Q: What chemical problem does this site on a bacterial RelE/StbE family toxin pose?

A: It mixes greasy side chains with lysines and glutamates, so a binder has to cover nonpolar surface while accommodating charges of both signs. Every structure and outcome here is computed, not measured.

Q: The target is: MFQIRFLEKANHQLKKLEKNKTYKIQFKAVVKALAYLEQNPKHPSLKTHRYSGFSFVKKQVFEAYAQNHTSGAYRIFWYYGENNTIVIISITAHP

The starting nanobody, numbered sequentially along its chain, is: QVQLQESGGGLVQPGGSLRLSCAASGTTVSISLMGWYRQAPGKERELVASISKRGIILYAESVEGRFTISRDNVKNTLYLQMNSLKPEDTAMYYCRDFLRSSWGQGTQVTVSS

Predicted structure:
Amino acid sequence: MFQIRFLEKANHQLKKLEKNKTYKIQFKAVVKALAYLEQNPKHPSLKTHRYSGFSFVKKQVFEAYAQNHTSGAYRIFWYYGENNTIVIISITAHP
Amino acid sequence: QVQLQESGGGLVQPGGSLRLSCAASGTTVSISLMGWYRQAPGKERELVASISKRGIILYAESVEGRFTISRDNVKNTLYLQMNSLKPEDTAMYYCRDFLRSSWGQGTQVTVSS
């Protein structure tokens, strides 16, 4: 089981998403996806795959989906950190 | 610096009820993204319920309608009311401050006849 850590941008994005009442379903989906990430980044619902953006990150970046049953899914961008850690770079509807 | 202490677990028959408590220090429950997780033997730890600063609540499908997450801001305590308990609910239950990656030591819930 991984520890989740948030970069400052991702922390801000999660709090901002929580503030917007219109996006309650998307916020719940993100929380659920974060819980899946720490359990198993290969969980099928995440559709985890390599991502080539965020050039300031010198490790392989991955993209995971926060699936829901409504409009487009939010994306979670992350990389493997040290000591069994997943580091969240960004949480957004559009890269 | 965050300390979370779970209590209220025990042995209960199917259909019974338990109320779990999580006393927190070093974090403020009312302004944090807080959650309950559980881990059954041989399984991965899973999210059971969460509550956000603004009161947005998420339940796992397996517990929706039976479990209720709540908090007491005066006591700085998170709760999980568990009703209609099933053998499948047998697990170690953990309280968590989601953004700080802080966990309690857990409280055992055992549902058996």
């Amino acid at each position: 089981m991984f520890q989740i850590r948030f970069l400052e941008k991702a922390n801000h994005q999660l709090k901002k998403l929580e503030k917007n009442k219109t996006y309650k379903i998307q916020f719940k989906a993100v929380v659920k996806a974060l819980a899946y990430l720490e359990q198993n980044p290969k969980h099928p619902s995440l559709k985890t795959h390599r991502y080539s953006g965020f050039s300031f990150v010198k490790k392989q970046v991955f993209e995971a989906y926060a699936q829901n049953h409504t409009s487009g899914a939010y994306r979670i961008f992350w990389y493997y950190g040290e000591n069994n850690t997943i580091v969240i770079i960004s949480i957004t509807a559009h890269p | 610096q965050v300390q979370l202490q779970e209590s209220g677990g025990g042995l209960v028959q199917p259909g019974g009820s338990l109320r779990l408590s999580c006393a927190a220090s070093g974090t403020t429950v009312s302004i944090s993204l807080m959650g309950w997780y559980r881990q059954a033997p041989g399984k991965e730890r899973e999210l059971v319920a969460s509550i956000s600063k603004r009161g947005i609540i998420l339940y796992a499908e397996s517990v929706e309608g039976r479990f209720t997450i709540s908090r007491d801001n005066v006591k700085n305590t998170l709760y999980l009311q568990m009703n209609s308990l099933k053998p499948e609910d047998t697990a170690m239950y953990y309280c968590r401050d989601f953004l700080r990656s802080s966990w309690g030591q857990g409280t055992q819930v055992t549902v058996s006849s």

Each mutant alters the nanobody, building on the best design so far. Would lysine in place of Arg96, in CDR3, make it bind less well?

A: No, it is predicted to bind better, and the swap is kept. Both residues form a salt bridge with the target's Glu38. Lysine's more compact charged tip may fit more comfortably, but the contacts don't explain the gain.

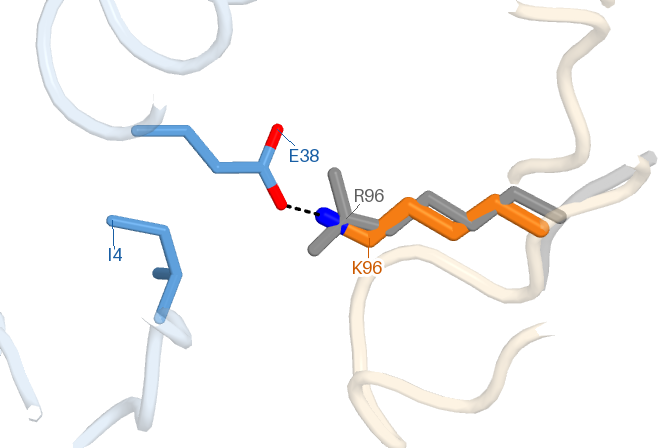
Lysine in place of Arg96 near the target's Ile4 and Glu38, with the old side chain gray, the new one orange and target residues blue. Here and below, any dashes link polar atoms that lie close in one sampled model; the text counts only contacts that most of the models share.

Q: Does leucine in place of Ile56, in CDR2, hurt binding?

A: Yes, badly, in the prediction. Both isomers lie against the target's Lys24, Phe27 and Lys28, so isoleucine's branching near the backbone may be what matters. The binder's Arg54 also comes close to the target's like-charged Lys21.

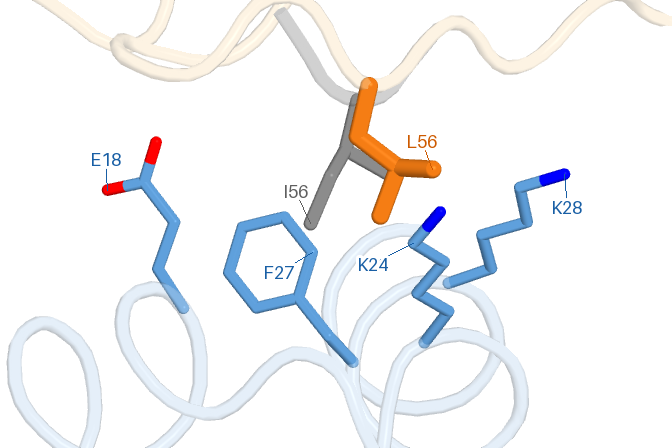
Leucine in place of Ile56, with the target's Glu18, Lys24, Phe27 and Lys28.

Q: Do valine in place of Phe98 and serine in place of Leu99 loosen the hold?

A: Yes, the modelled hold is much weaker. These CDR3 residues cover the target's Val31 and Phe6, respectively, whereas their smaller replacements only graze the surface. The binder's Tyr37 also loses its hydrogen bond to the target's Glu38. Lost nonpolar cover is a likely cause, though neither swap is isolated.

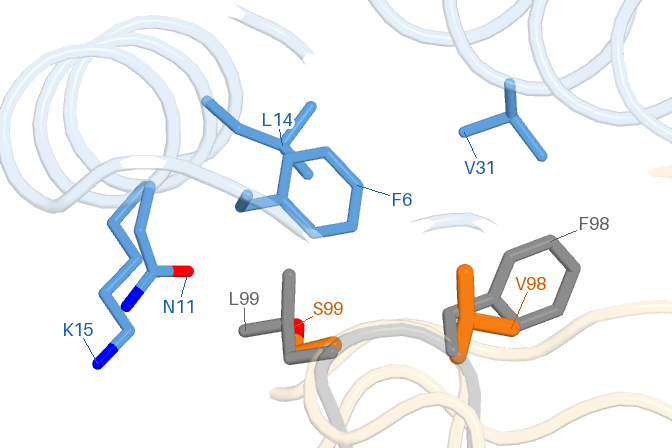
Valine in place of Phe98 and serine in place of Leu99, with the target's Phe6, Asn11, Leu14, Lys15 and Val31.

Q: Tell me whether glutamate in place of Leu33, with leucine in place of Ile56, affects binding.

A: It seems to: predicted binding weakens greatly, and no reliable pose emerges. Leu33, in CDR1, rests on the target's Phe27 and Val31, where a charge would be costly to bury. But the Ile56 swap is very damaging alone, so glutamate's share is unclear.

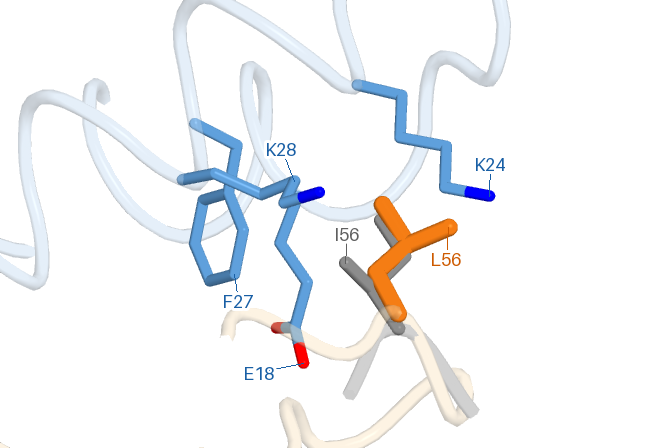
Leucine in place of Ile56, with the target's Glu18, Lys24, Phe27 and Lys28.

Q: How does alanine in place of Lys53, in CDR2, compare with the best design so far?

A: It probably matches it in the predictions, and isn't kept. Lysine only brushes the target's Glu18, while alanine hydrogen-bonds to it through the backbone. The long side chain appears dispensable.

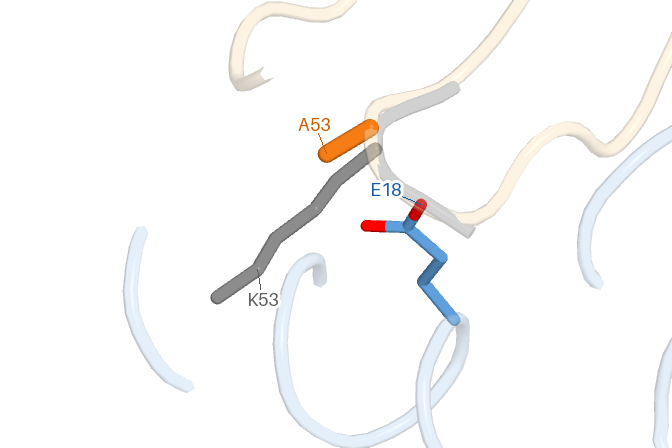
Alanine in place of Lys53, with the target's Glu18.

Q: What happens with arginine in place of Lys53?

A: Predicted binding deteriorates. The same backbone bond to the target's Glu18 appears, but arginine brings its positive charge near the target's Lys19, and repulsion may explain the loss.

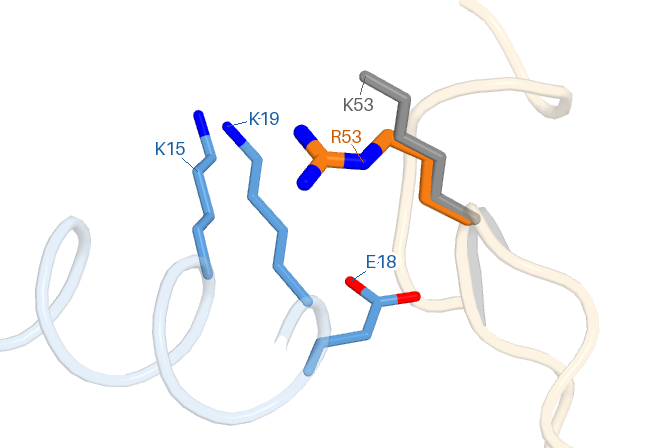
Arginine in place of Lys53, with the target's Lys15, Glu18 and Lys19.

Q: Would glycine in place of both Arg54 and Ser101 bind less well?

A: Yes, far less well, by prediction. Position 54, in CDR2, keeps its backbone bond to the target's Glu18 but stops packing against Glu18 and Lys19. Position 101, in CDR3, loses a hydrogen bond to the backbone of the target's Ile4. Either loss could matter, as could the flexibility glycine adds.

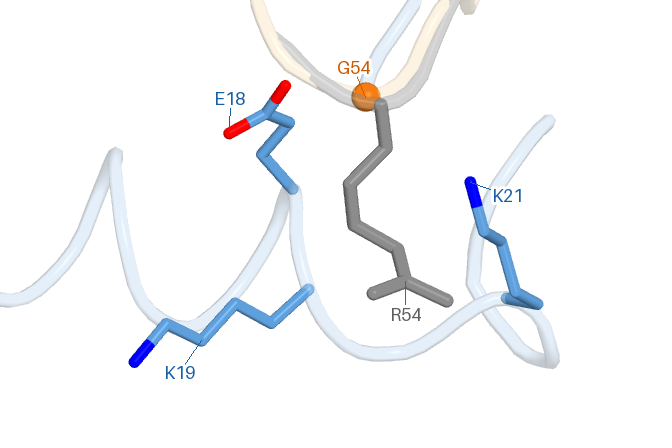
Glycine in place of Arg54, with the target's Glu18, Lys19 and Lys21.

Q: Does asparagine in place of Lys53 hurt?

A: Yes, it is expected to hurt binding. The backbone bond to the target's Glu18 forms again, but the binder's Leu33 loses contact with the target's Phe27, which may reflect a shift in the neighbouring loop.

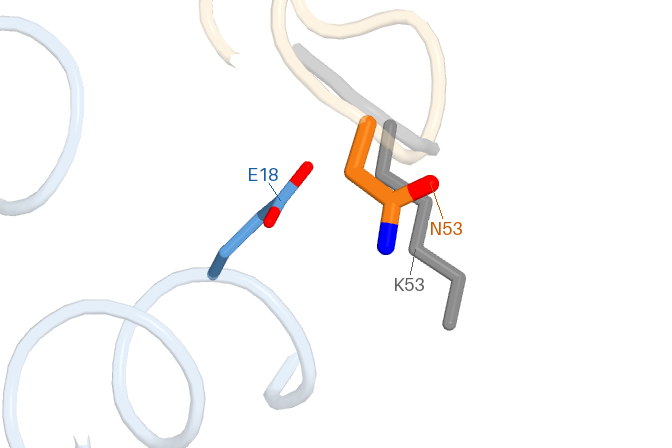
Asparagine in place of Lys53, with the target's Glu18.

Q: Do aspartate in place of Leu58 and leucine in place of Ser101 reduce the hold?

A: Yes, the computed hold is reduced. Leu58, in CDR2, lies on the target's Val31 and Lys32; aspartate instead touches Lys28 and forms a salt bridge with Lys32. Leu101 trades serine's hydrogen bond for packing along the target's Gln3, Ile4 and Arg5. The binder's Glu44 also leaves the target's Gln39. This mutant alone can't apportion the loss.

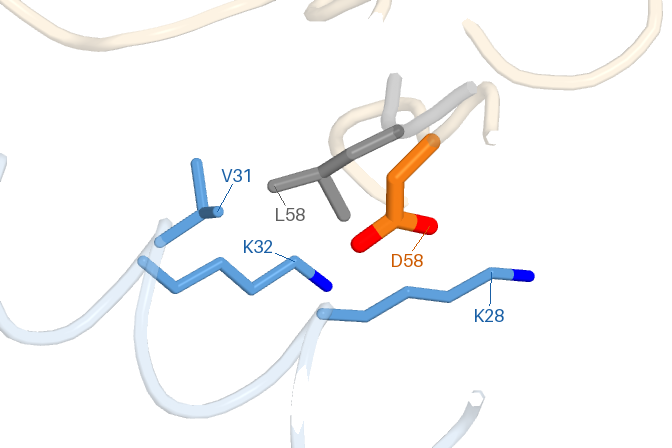
Aspartate in place of Leu58, with the target's Lys28, Val31 and Lys32.

Q: Tell me whether arginine in place of Ser52 and proline in place of Leu58 affect binding.

A: They seem to: predicted binding falls sharply, with no dependable pose. Little Ser52 hydrogen-bonds to the target's Glu18 and sits against Phe27, perhaps leaving no room for arginine. Proline could also distort the strand leaving CDR2.

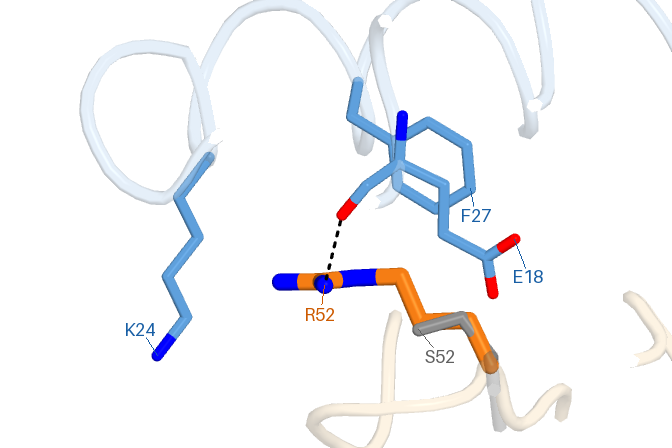
Arginine in place of Ser52, with the target's Glu18, Lys24 and Phe27.

Q: Evaluate tyrosine in place of Phe98 together with leucine in place of Ser101.

A: The mutant is predicted to underperform by a wide margin, and its placement is uncertain. Tyrosine adds a hydroxyl to a ring that meets the target's nonpolar Val31, while leucine cannot make serine's side-chain bond to the target's Ile4. Either may be responsible.

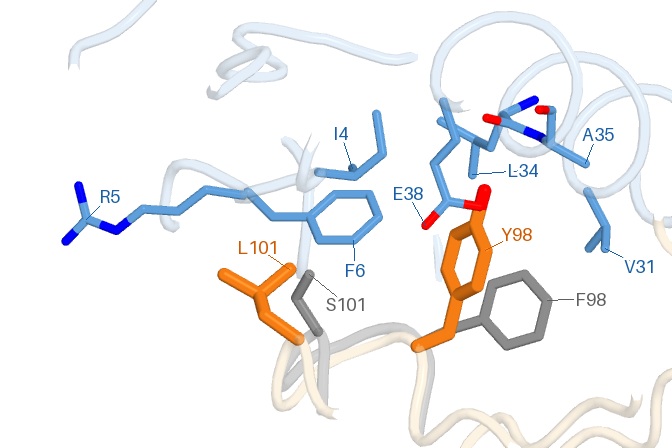
Tyrosine in place of Phe98 and leucine in place of Ser101, with the target's Ile4, Arg5, Phe6, Val31, Leu34, Ala35 and Glu38.

Q: What happens with histidine in place of Lys53 and threonine in place of Lys96?

A: Modelled binding deteriorates. Histidine makes the backbone bond to the target's Glu18, but short, neutral threonine gives up the salt bridge to Glu38. The binder's Leu33 also slips off the target's Phe27, as it does with Asn53, so both swaps may contribute.

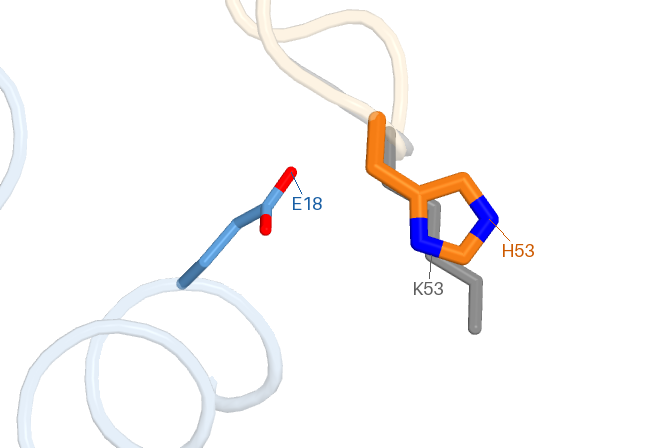
Histidine in place of Lys53, with the target's Glu18.

Q: Would arginine in place of Leu99 bind less well?

A: Yes, less well, according to the prediction. Arginine hydrogen-bonds to the target's Asn11 and lies along Leu14 and Lys15, but abandons Phe6. The new contacts apparently don't repay the loss of leucine against that ring.

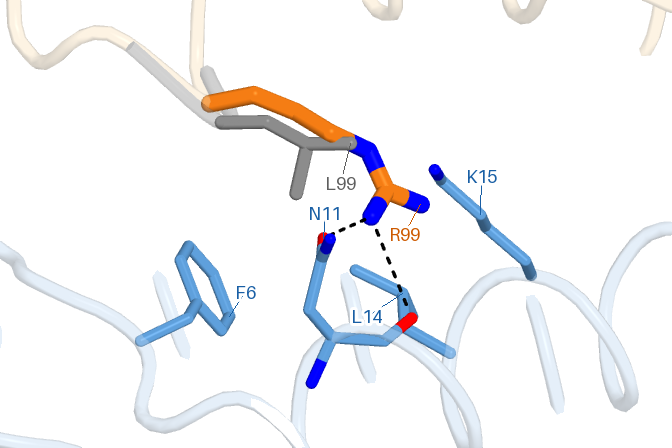
Arginine in place of Leu99, with the target's Phe6, Asn11, Leu14 and Lys15.

Q: Do alanine in place of Lys53 and glutamate in place of Arg54 hurt binding?

A: No, they are predicted to help, and both are kept. Glutamate preserves arginine's backbone bond to the target's Glu18 and its packing on Glu18 and Lys19, and adds a salt bridge to Lys19, despite the like charge of Glu18 nearby. Alanine again bonds to Glu18 through its backbone. Since it makes little difference alone, the charge reversal probably supplies the gain.

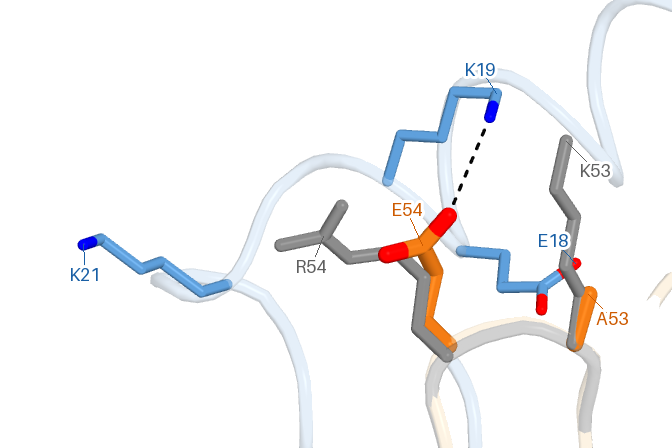
Alanine in place of Lys53 and glutamate in place of Arg54, with the target's Glu18, Lys19 and Lys21.

Q: Does lysine in place of Leu33 weaken the hold?

A: Yes, the predicted hold is far weaker, and no pose is trustworthy. This lone swap puts a charge where leucine meets the target's Phe27 and Val31. Together with the glutamate mutant, it suggests that this spot needs a nonpolar side chain.

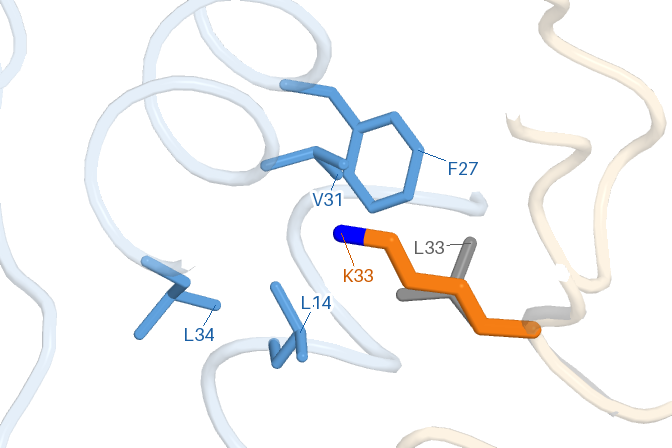
Lysine in place of Leu33, overlaid on the earlier design's pose, with the target's Leu14, Phe27, Val31 and Leu34.

Q: Tell me whether aspartate in place of Leu58 affects binding on its own.

A: It doesn't appear to in the predictions, and leucine stays. The salt bridge to the target's Lys32 and contact with Lys28 seem to offset leaving Val31. That points to Leu101 as the liability in the earlier pairing, although the surrounding design now differs.

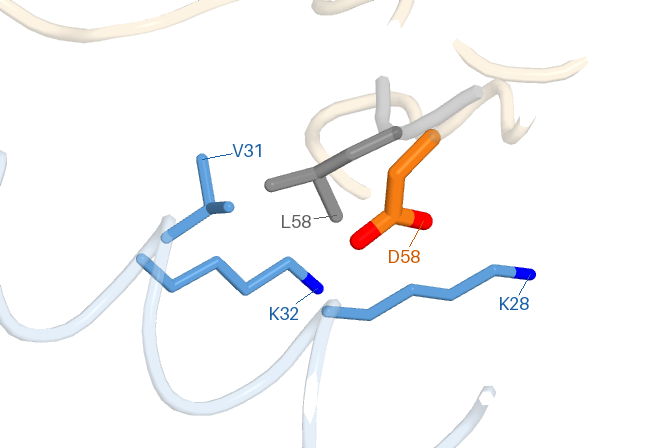
Aspartate in place of Leu58, with the target's Lys28, Val31 and Lys32.

Q: Evaluate threonine in place of Ser32, in CDR1, with methionine in place of Phe98.

A: The mutant is predicted to outperform the best design so far, and both swaps are kept. The binder's position 32 has no lasting target contact either way, and methionine only skims the target's Phe6 and Val31, where phenylalanine rests on Val31. The contacts don't account for the gain, and neither swap can take sole credit.

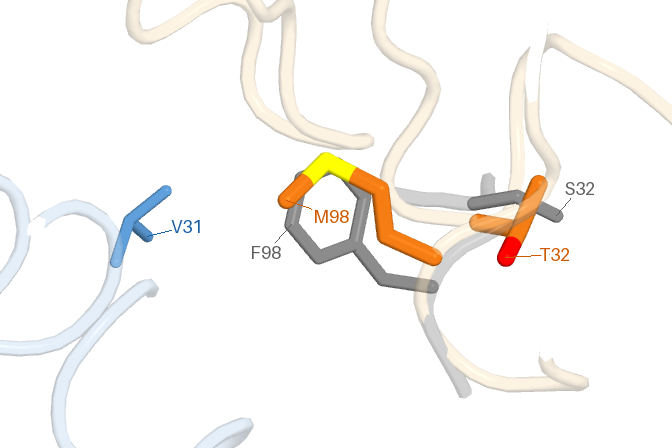
Threonine in place of Ser32 and methionine in place of Phe98, with the target's Val31.

Q: What happens with histidine in place of Glu54 and tyrosine in place of Lys96?

A: Predicted binding deteriorates greatly. Histidine adds a hydrogen bond to the target's Glu18, and tyrosine makes one to Glu38, but the salt bridges to Lys19 and Glu38 both vanish. The binder's Tyr37 also stops packing against the target's Glu38. Neutral bonds appear to be poor substitutes, though the swaps aren't separated.

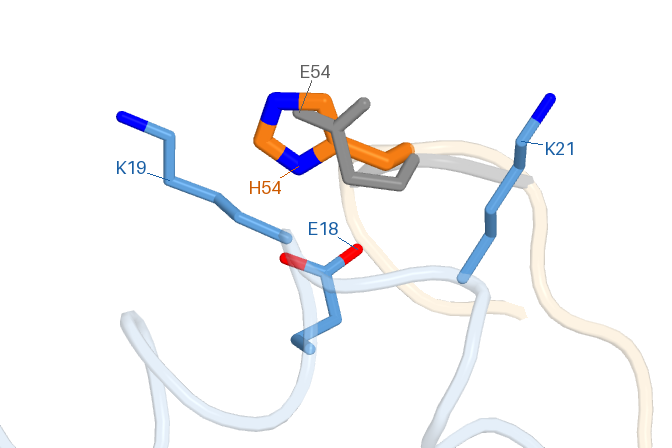
Histidine in place of Glu54, with the target's Glu18, Lys19 and Lys21.

Q: Which design is best overall?

A: The one carrying Thr32, Ala53, Glu54, Lys96 and Met98, which has a confidently modelled interface and is predicted to bind far better than the start: QVQLQESGGGLVQPGGSLRLSCAASGTTVSITLMGWYRQAPGKERELVASISAEGIILYAESVEGRFTISRDNVKNTLYLQMNSLKPEDTAMYYCKDMLRSSWGQGTQVTVSS

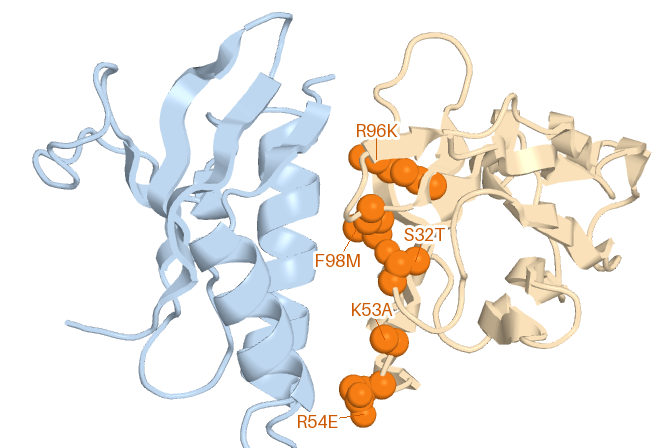
The final complex, with the target pale blue, the binder pale orange and side chains that differ from the start as orange spheres.

Q: What does this target want from a binder?

A: The predictions favor a nonpolar centre flanked by matched charges. The binder's Leu33 and Ile56 cover the region around the target's Val31 and Phe27, and Leu99 covers Phe6. At the edges, the binder's Glu54 pairs with the target's Lys19, and Lys96 with Glu38, supported by the framework's Tyr37.

They also favor keeping the binder's small Ser52 and Ala53 beside the target's Glu18, and Ser101 beside its first strand. Position 58 accepts leucine or aspartate, and methionine suits 98, at least alongside Thr32. They disfavor charge at 33, leucine at 56, arginine or asparagine at 53, arginine at 99, and combinations that shrink the CDR3 nonpolar pair or surrender the salt bridges.